Substitutions in a minibinder against an actinomycete HTH AsnC-type protein

The starting design was a 64-residue, three-helix minibinder lying against a helix of an HTH AsnC-type domain-containing protein from Actinomycetes, and reaching onto the neighbouring loop and strands. All structures and binding outcomes here were computed, not measured.

Target: MDEVDSAIVHHLQLDGRLSNRALAEKLGIAPSTCLERTRLLHRRGIIQGYRAQVSLRALNRPVQAMVATQIRPLRREVVAAFEKSVTQLPEVVSVYTMAGSDDFLVHVTAQDIDHLHAFLLDHFTERREIISFRTSIIYQHLTNPALGPLPPTAEQRT

Starting design: SSNEEKRKELIKKVAEYYLKGLEKGDEEYFQKAFSQIREFAEGDRKLYRELGKDLLAYAKRVRQ

Folding the sequences together gives this model.
Amino acid sequence: MDEVDSAIVHHLQLDGRLSNRALAEKLGIAPSTCLERTRLLHRRGIIQGYRAQVSLRALNRPVQAMVATQIRPLRREVVAAFEKSVTQLPEVVSVYTMAGSDDFLVHVTAQDIDHLHAFLLDHFTERREIISFRTSIIYQHLTNPALGPLPPTAEQRT
Amino acid sequence: SSNEEKRKELIKKVAEYYLKGLEKGDEEYFQKAFSQIREFAEGDRKLYRELGKDLLAYAKRVRQ
Repeated sequence: MDEVDSAIVHHLQLDGRLSNRALAEKLGIAPSTCLERTRLLHRRGIIQGYRAQVSLRALNRPVQAMVATQIRPLRREVVAAFEKSVTQLPEVVSVYTMAGSDDFLVHVTAQDIDHLHAFLLDHFTERREIISFRTSIIYQHLTNPALGPLPPTAEQRT
Repeated sequence: SSNEEKRKELIKKVAEYYLKGLEKGDEEYFQKAFSQIREFAEGDRKLYRELGKDLLAYAKRVRQ
């Protein structure tokens, strides 16, 4: 990715609804060049799509928790079944498959504390593969709105 | 007393912790409530779930 591509990615992460003309103006390049480069970023899978960001509170999901989960046995089919089942639950935002003492971190949203606990009772307590889980309330989730490429490592510079 | 009466006494006891957890916003109270249910259930996961649901229902009724 060169400097033009990085700038396109930067501005589109901040405002995905920018017109091609507005983007080209910000970059100081011709609109035809901007359009061609943006289309290439899509074809290369560098820009993977556009999504609305929606308030969790507006979706009646004001409570957030991270559920650290250990499962046994660590067999491919058990792992896949767990991942599939939890990602289908409407309360679940995301699942992180971990190396280390926890096997998964499950990001859950709920209406209130009662709902969170009912959710855990309904979906975590009777699953035989789950040998333990612990829950931490998430009070704040801050994100970086625009990510740029990190510089190459020494090994990558060949 | 009966097994049902033992369950009701457990729920009333642990509900005090759960309600305190809601009042104070303190995870230790929730953990204390559910750990006592887990101890009572002695590894019976179905019983633990049932008692947990009874706790939630009872605590909701008390708050009405």

Residues numbered 113 and above belong to the target, and those up to 64 to the binder. The binder's Y18, L22, F30, F34, Y48 and L56 covered a largely hydrophobic stripe formed by the target's I113, H117, A118 and L121. Around it, R63 formed a salt bridge with D114, R49 and K53 paired with D122, and E27 and R45 hydrogen-bonded to the target's backbone. Each mutant was made from, and compared with, the best design up to that point, called the template.

1. The first mutant was E27P/F30W/L56A. E27 had hydrogen-bonded to the backbone of I137, F30 had rested against I113 and H117, and L56 had covered H117, A118 and L121. Predicted binding was sharply reduced, and no reliable pose emerged. Proline lacks a hydrogen-bonding side chain, tryptophan needs extra room and alanine covers little, so any of the three could have been responsible.

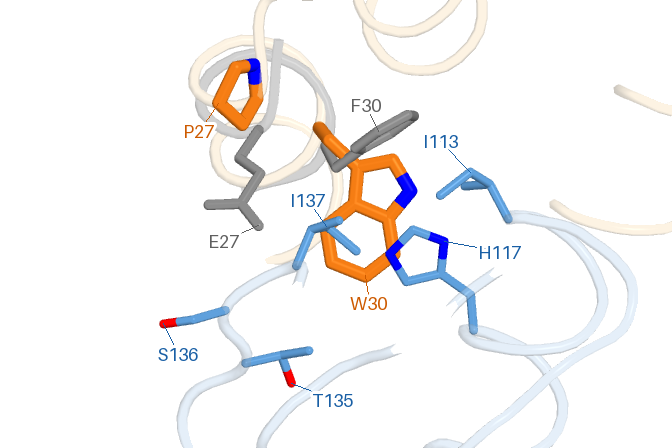
F30W and E27P overlaid on the template's pose near I113, H117 and I137, with old side chains gray, new ones orange and target residues blue. These views use one predicted model apiece and draw its polar contacts as dashes; the description keeps to bonds found in a majority of the models.

2. L22M/L56F changed two leucines, L22 against I113 and L56 over H117, A118 and L121. This mutant was predicted to bind far worse, and its placement was uncertain. Both replacements were hydrophobic, which suggests that shape mattered as well as greasiness at one or both sites.

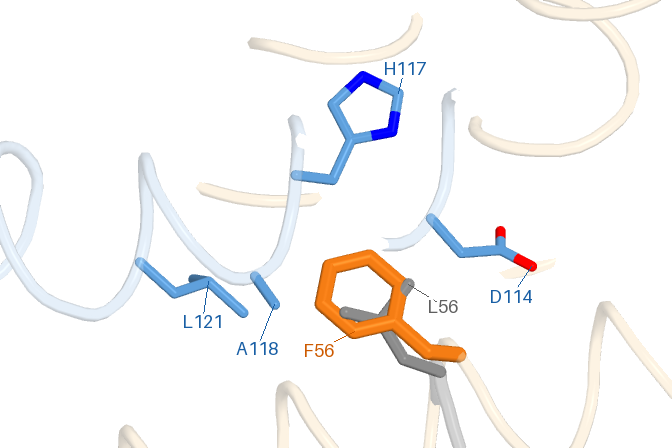
L56F beside the target's D114, H117, A118 and L121.

3. In R49A/K60V, the arginine had bridged to D122, hydrogen-bonded to the backbone of L121 and leaned on L121 and E126, while K60 had only grazed D114. Computed binding went down steeply, leaving no trustworthy pose. Removing the well-connected arginine seems the likelier cause, although both substitutions took positive charge away from an acidic surface.

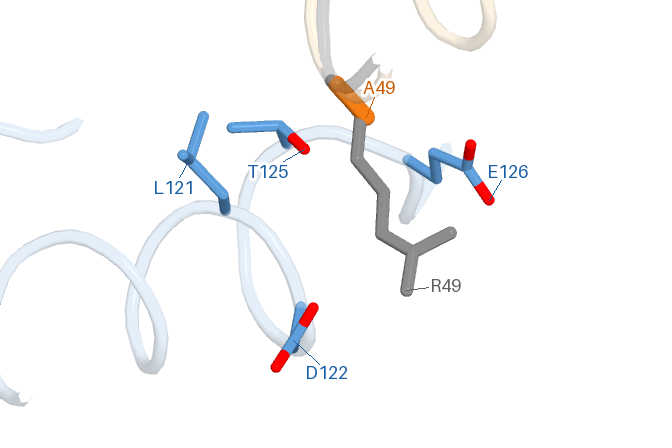
R49A overlaid on the template's pose near L121, D122 and E126.

4. E27N/R45K/L56A altered the glutamate at I137, the leucine on the central stripe, and R45, which had hydrogen-bonded to the backbone of T125 and I130. It came out far behind in the prediction, with no settled position on the target. Lysine keeps the charge but cannot spread hydrogen bonds as arginine does, which may have compounded the lost leucine packing.

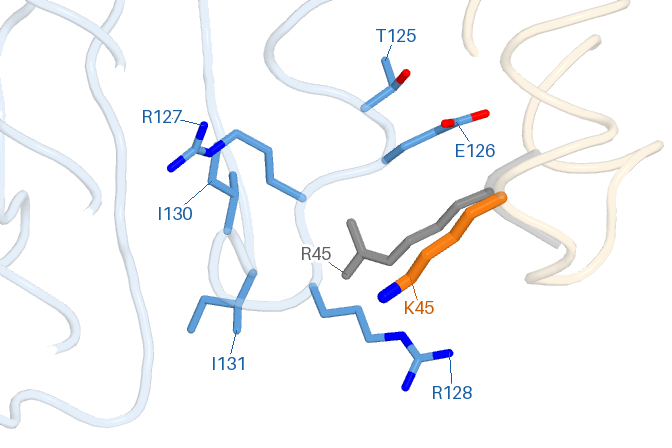
R45K overlaid on the template's pose near T125, E126 and I130.

5. Y18F/L22F placed two phenylalanines on the first helix. Y18 had lain against H117 and hydrogen-bonded to it and D114, while L22 had touched I113. The pair was predicted to impair binding severely, and the complex could not be modelled with confidence. Losing the tyrosine hydroxyl and crowding I113 were both plausible causes.

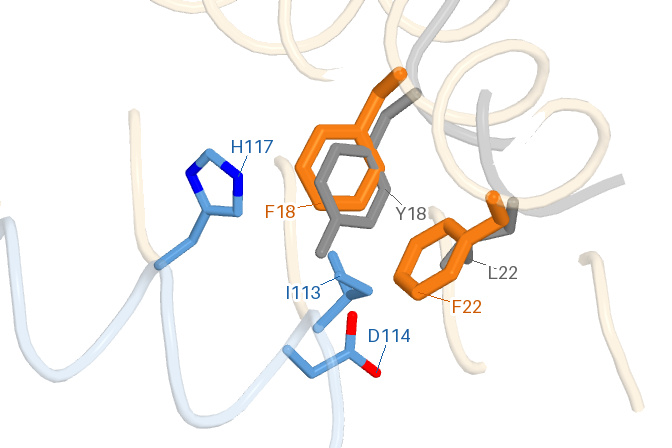
Y18F and L22F beside the target's I113, D114 and H117.

6. Next came F30Q/F34N/R45K. F30 had covered I113 and H117, F34 had covered H117 and L121, and R45 had held the loop backbone at T125 and I130. Predicted binding fell a long way, and no dependable pose was found. Small polar amides probably made poor substitutes for rings on a hydrophobic surface, though R45K may also have contributed.

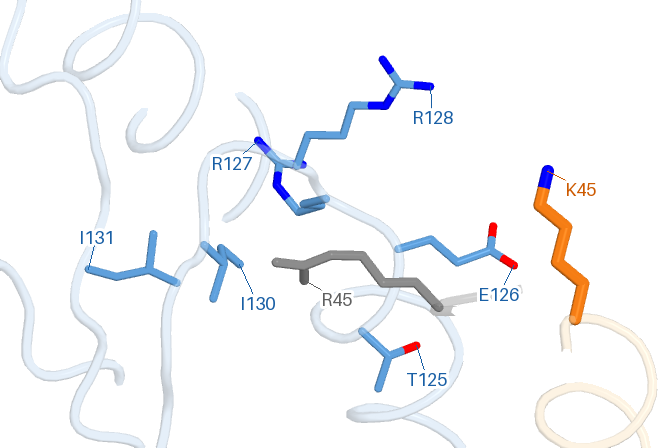
R45K overlaid on the template's pose beside the target's T125, R127 and I130.

7. Y18N/F30E/F34L replaced the aromatic residues around H117, which had also reached D114, I113 and L121, respectively. The mutant was predicted to bind much worse and had no clear docking position. It likely lost too much nonpolar surface, and the new glutamate may have been unwelcome near the acidic D114.

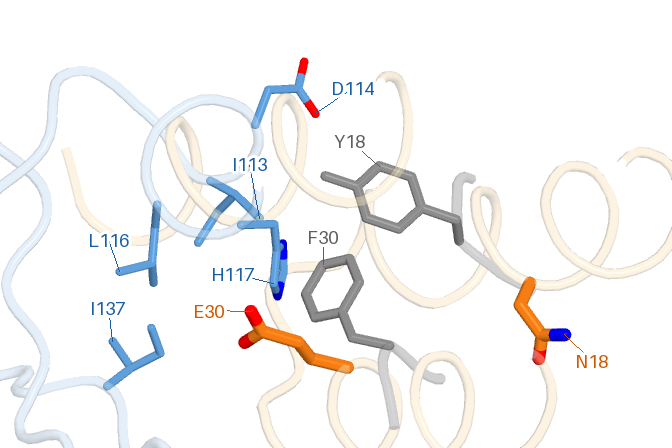
Y18N and F30E overlaid on the template's pose near I113, D114 and H117.

8. E27K/K53W/K60N changed the glutamate bonded to I137, the lysine that lay against L121 and paired with D122, and the lysine brushing D114. Computed binding dropped heavily, without a credible pose. A charge reversal, a lost salt bridge and a bulky new ring arrived together, so their effects could not be separated.

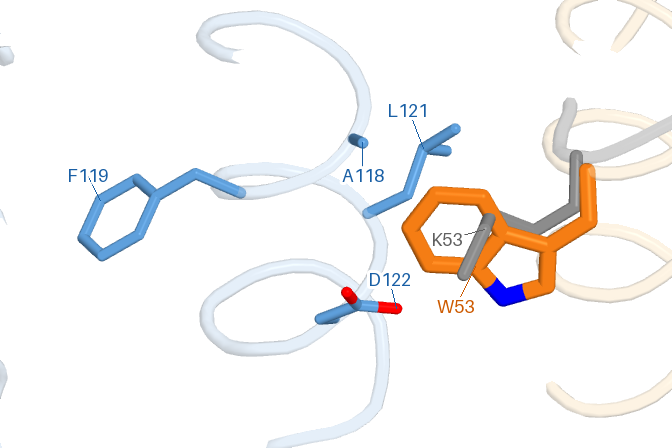
K53W overlaid on the template's pose near A118, L121 and D122.

9. F34W/L56E replaced two residues that had both contacted H117 and L121, with L56 also covering A118. Predicted binding was greatly reduced, and the pose was unresolved. Glutamate would put a charge on the hydrophobic stripe, between D114 and D122, and tryptophan may have been too large for its site.

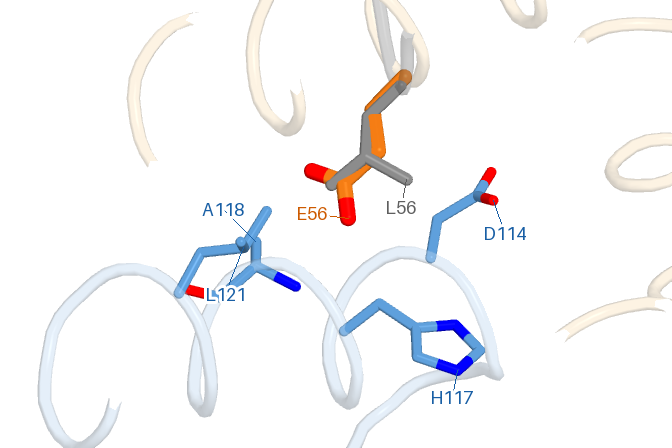
L56E overlaid on the template's pose near H117, A118 and L121.

10. S35E/Q36K/K53Y combined two positions lacking steady target contacts with the lysine that had touched L121 and bridged to D122. The combination was predicted to improve binding and became the template. Y53 lay against A118, L121 and D122 and hydrogen-bonded to D122, while E35 and K36 made no lasting contact. Elsewhere, R45 lost its bond to I130 and L56 lost touch with L121. Tyrosine plausibly helped by covering more of the helix while still engaging the aspartate, but it was not tested alone.

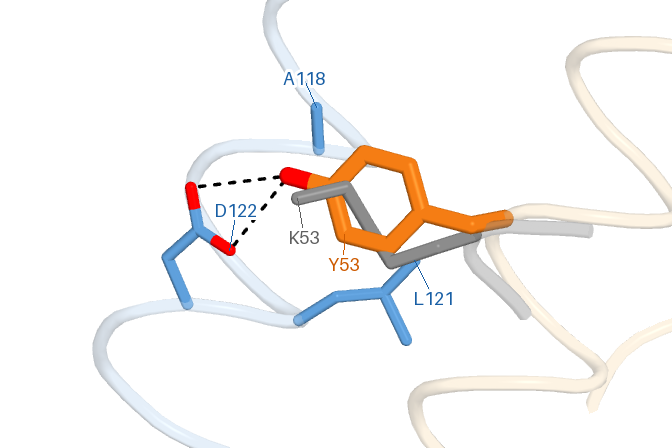
K53Y beside the target's A118, L121 and D122.

11. Y53V/R63K changed that tyrosine, with its packing and its bond to D122, and the arginine paired with D114. This mutant finished far behind the template in the prediction and could not be placed reliably. Valine has neither the reach nor the hydroxyl of tyrosine, and lysine may have paired less well with D114.

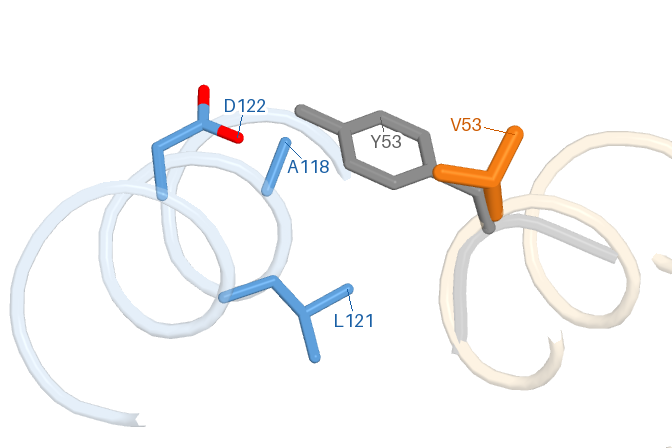
Y53V overlaid on the template's pose near A118, L121 and D122.

12. In E27D/R63Q, the glutamate had touched S136 and bonded to the backbone of I137, and the arginine had bridged to D114. Computed binding went far down, with no convincing pose. Neutral glutamine cannot form a salt bridge, a plausible cause, although the shortened acid was changed at the same time.

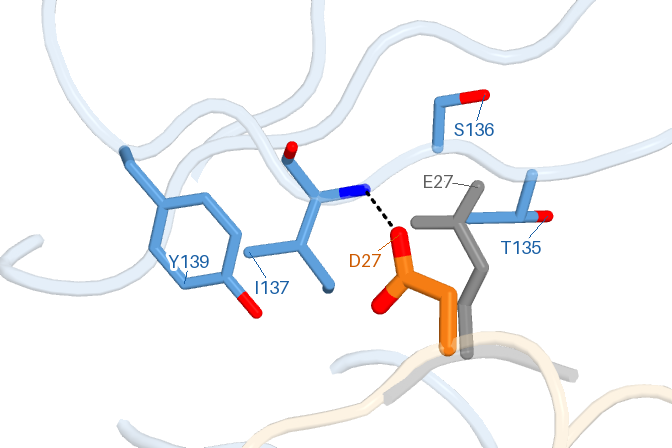
E27D beside the target's S136, I137 and Y139.

13. F30L/Y53M exchanged the ring on I113 and H117, and the ring on A118, L121 and D122, for aliphatic side chains. The pair was predicted to impair binding greatly, and the binder's position was left in doubt. Methionine cannot reproduce the hydroxyl's bond to D122, and leucine may have filled the phenylalanine's space poorly.

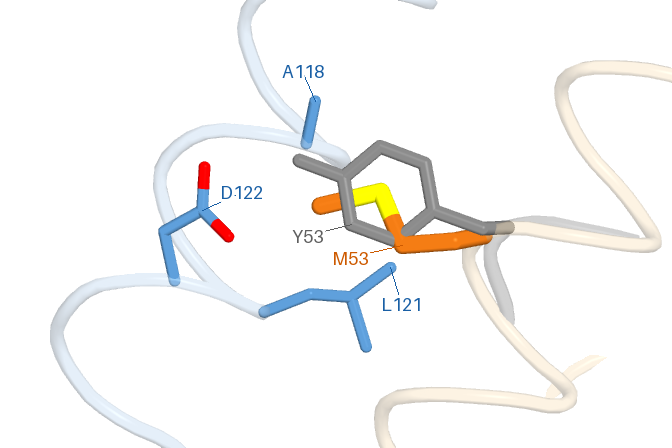
Y53M beside the target's A118, L121 and D122.

14. F34L/R45K changed the phenylalanine over H117 and L121 and the arginine bonded to the backbone of T125. Predicted binding was reduced. L34 only skimmed L121 and F133, and K45 made just glancing contact with T125 and R127. E27 gained contacts with H117 and T135, but Y18 lost its bond to D114, F30 left I113 and Y48 left L121. Weakening these two anchors apparently shifted the wider interface.

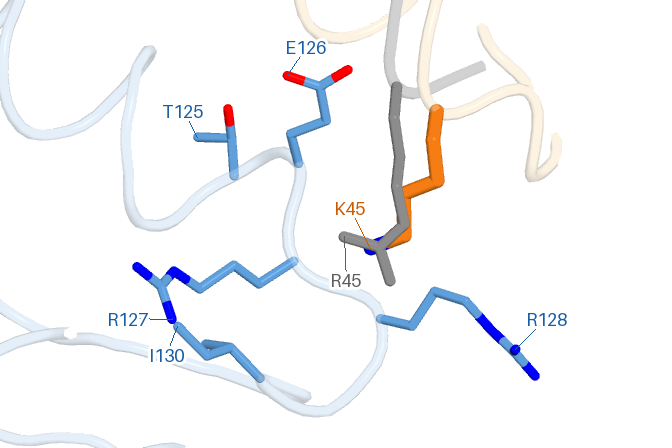
R45K beside the target's T125, E126 and R127.

15. E27D/R49K kept both charges. E27 had contacted S136 and the backbone of I137, while R49 had lain against L121 and E126 and bridged to D122 and E126. The mutant came out ahead in the prediction and became the template. D27 kept the backbone bond and now rested against I137, K49 preserved the arginine's contacts, and R45 regained its bond to I130. The smaller side chains may have let the binder seat better. Since E27D was tolerated here, R63Q looked the likelier culprit in mutant 12.

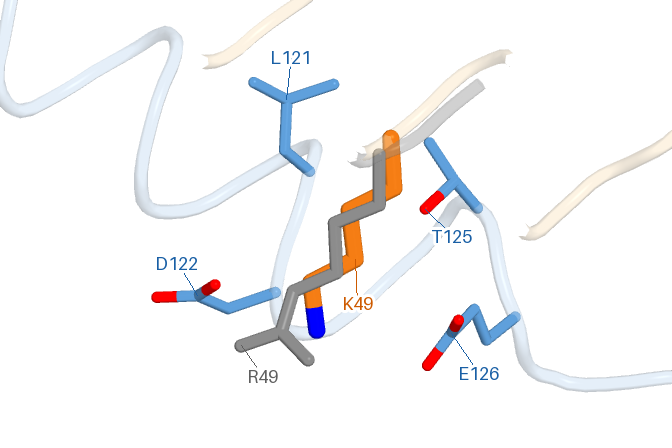
R49K beside the target's L121, D122 and E126.

16. E35S/R38F restored the original serine at a position without steady target contact and replaced an arginine that had just brushed F133. Computed binding went up, and both substitutions were carried forward. Neither S35 nor F38 touched the target consistently, so the contacts did not explain the gain.

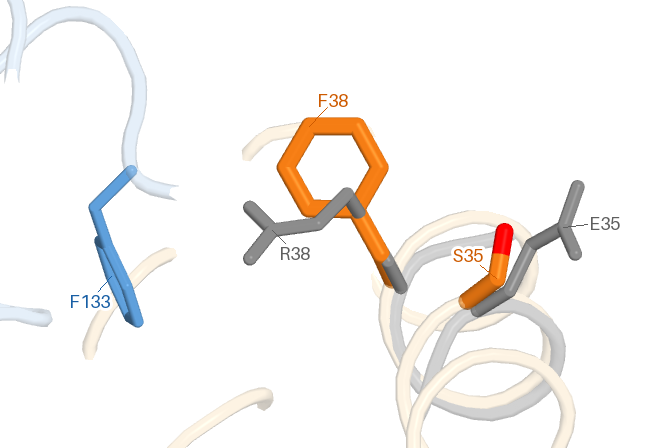
R38F and E35S, shown with the target's F133.

17. Y18W/Q31H replaced the tyrosine that lay against I113 and H117 and bonded to D114, along with a glutamine bonded to the backbone of T135. It was predicted to bind far worse, with no well-defined pose. Both new rings can form hydrogen bonds, but perhaps not with the geometry these partners required.

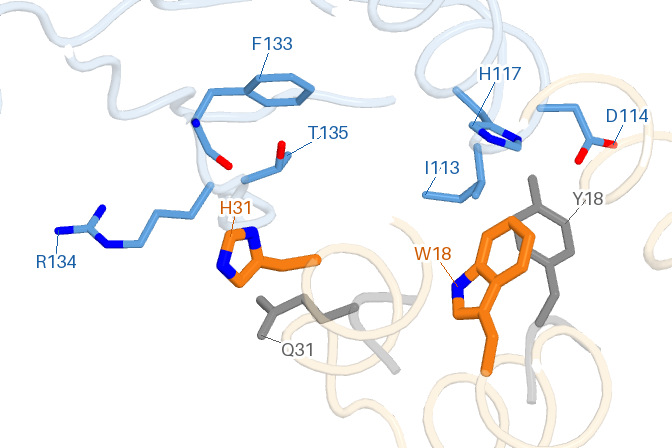
Y18W and Q31H overlaid or modelled near the target's D114, H117 and T135.

The best design overall was mutant 16, which differed from the start by E27D/Q36K/R38F/R49K/K53Y. It was predicted to bind far better than the starting design, with a confidently modelled interface.

Final design: SSNEEKRKELIKKVAEYYLKGLEKGDDEYFQKAFSKIFEFAEGDRKLYKELGYDLLAYAKRVRQ

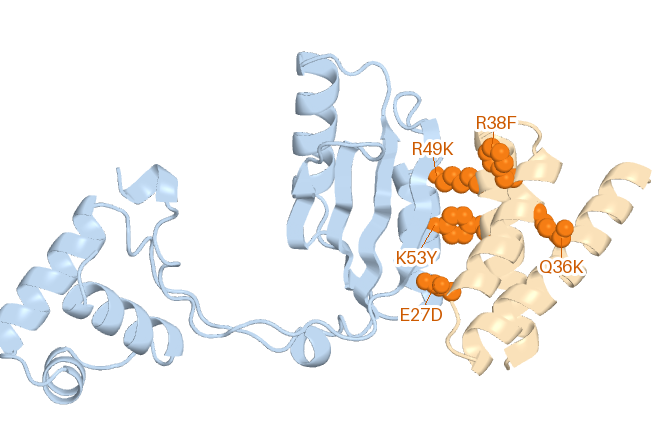
The final complex, with the target pale blue, the binder pale orange and side chains that differ from the start as orange spheres.

For this target, the predictions favored close-fitting cover of I113, H117, A118 and L121: aromatic rings at binder positions 18, 30, 34 and 48, and leucines at 22 and 56. Tyrosines at 18 and 53 combined packing with hydrogen bonds to D114 and D122. Those acids and E126 also suited positive partners, with arginine at 63 and lysine or arginine at 49. Toward the edges, the favored design bonded to the target's backbone through R45 at T125, R127 and I130, Q31 at T135 and D27 at I137, while the backbone of G25 bonded to Y139.

The predictions argued against resizing the hydrophobic core residues, making them polar, removing the positive charges facing D114 and D122, or trading arginine for lysine at 45 or 63. Because every mutant carried several substitutions, these preferences remain inferences from combinations.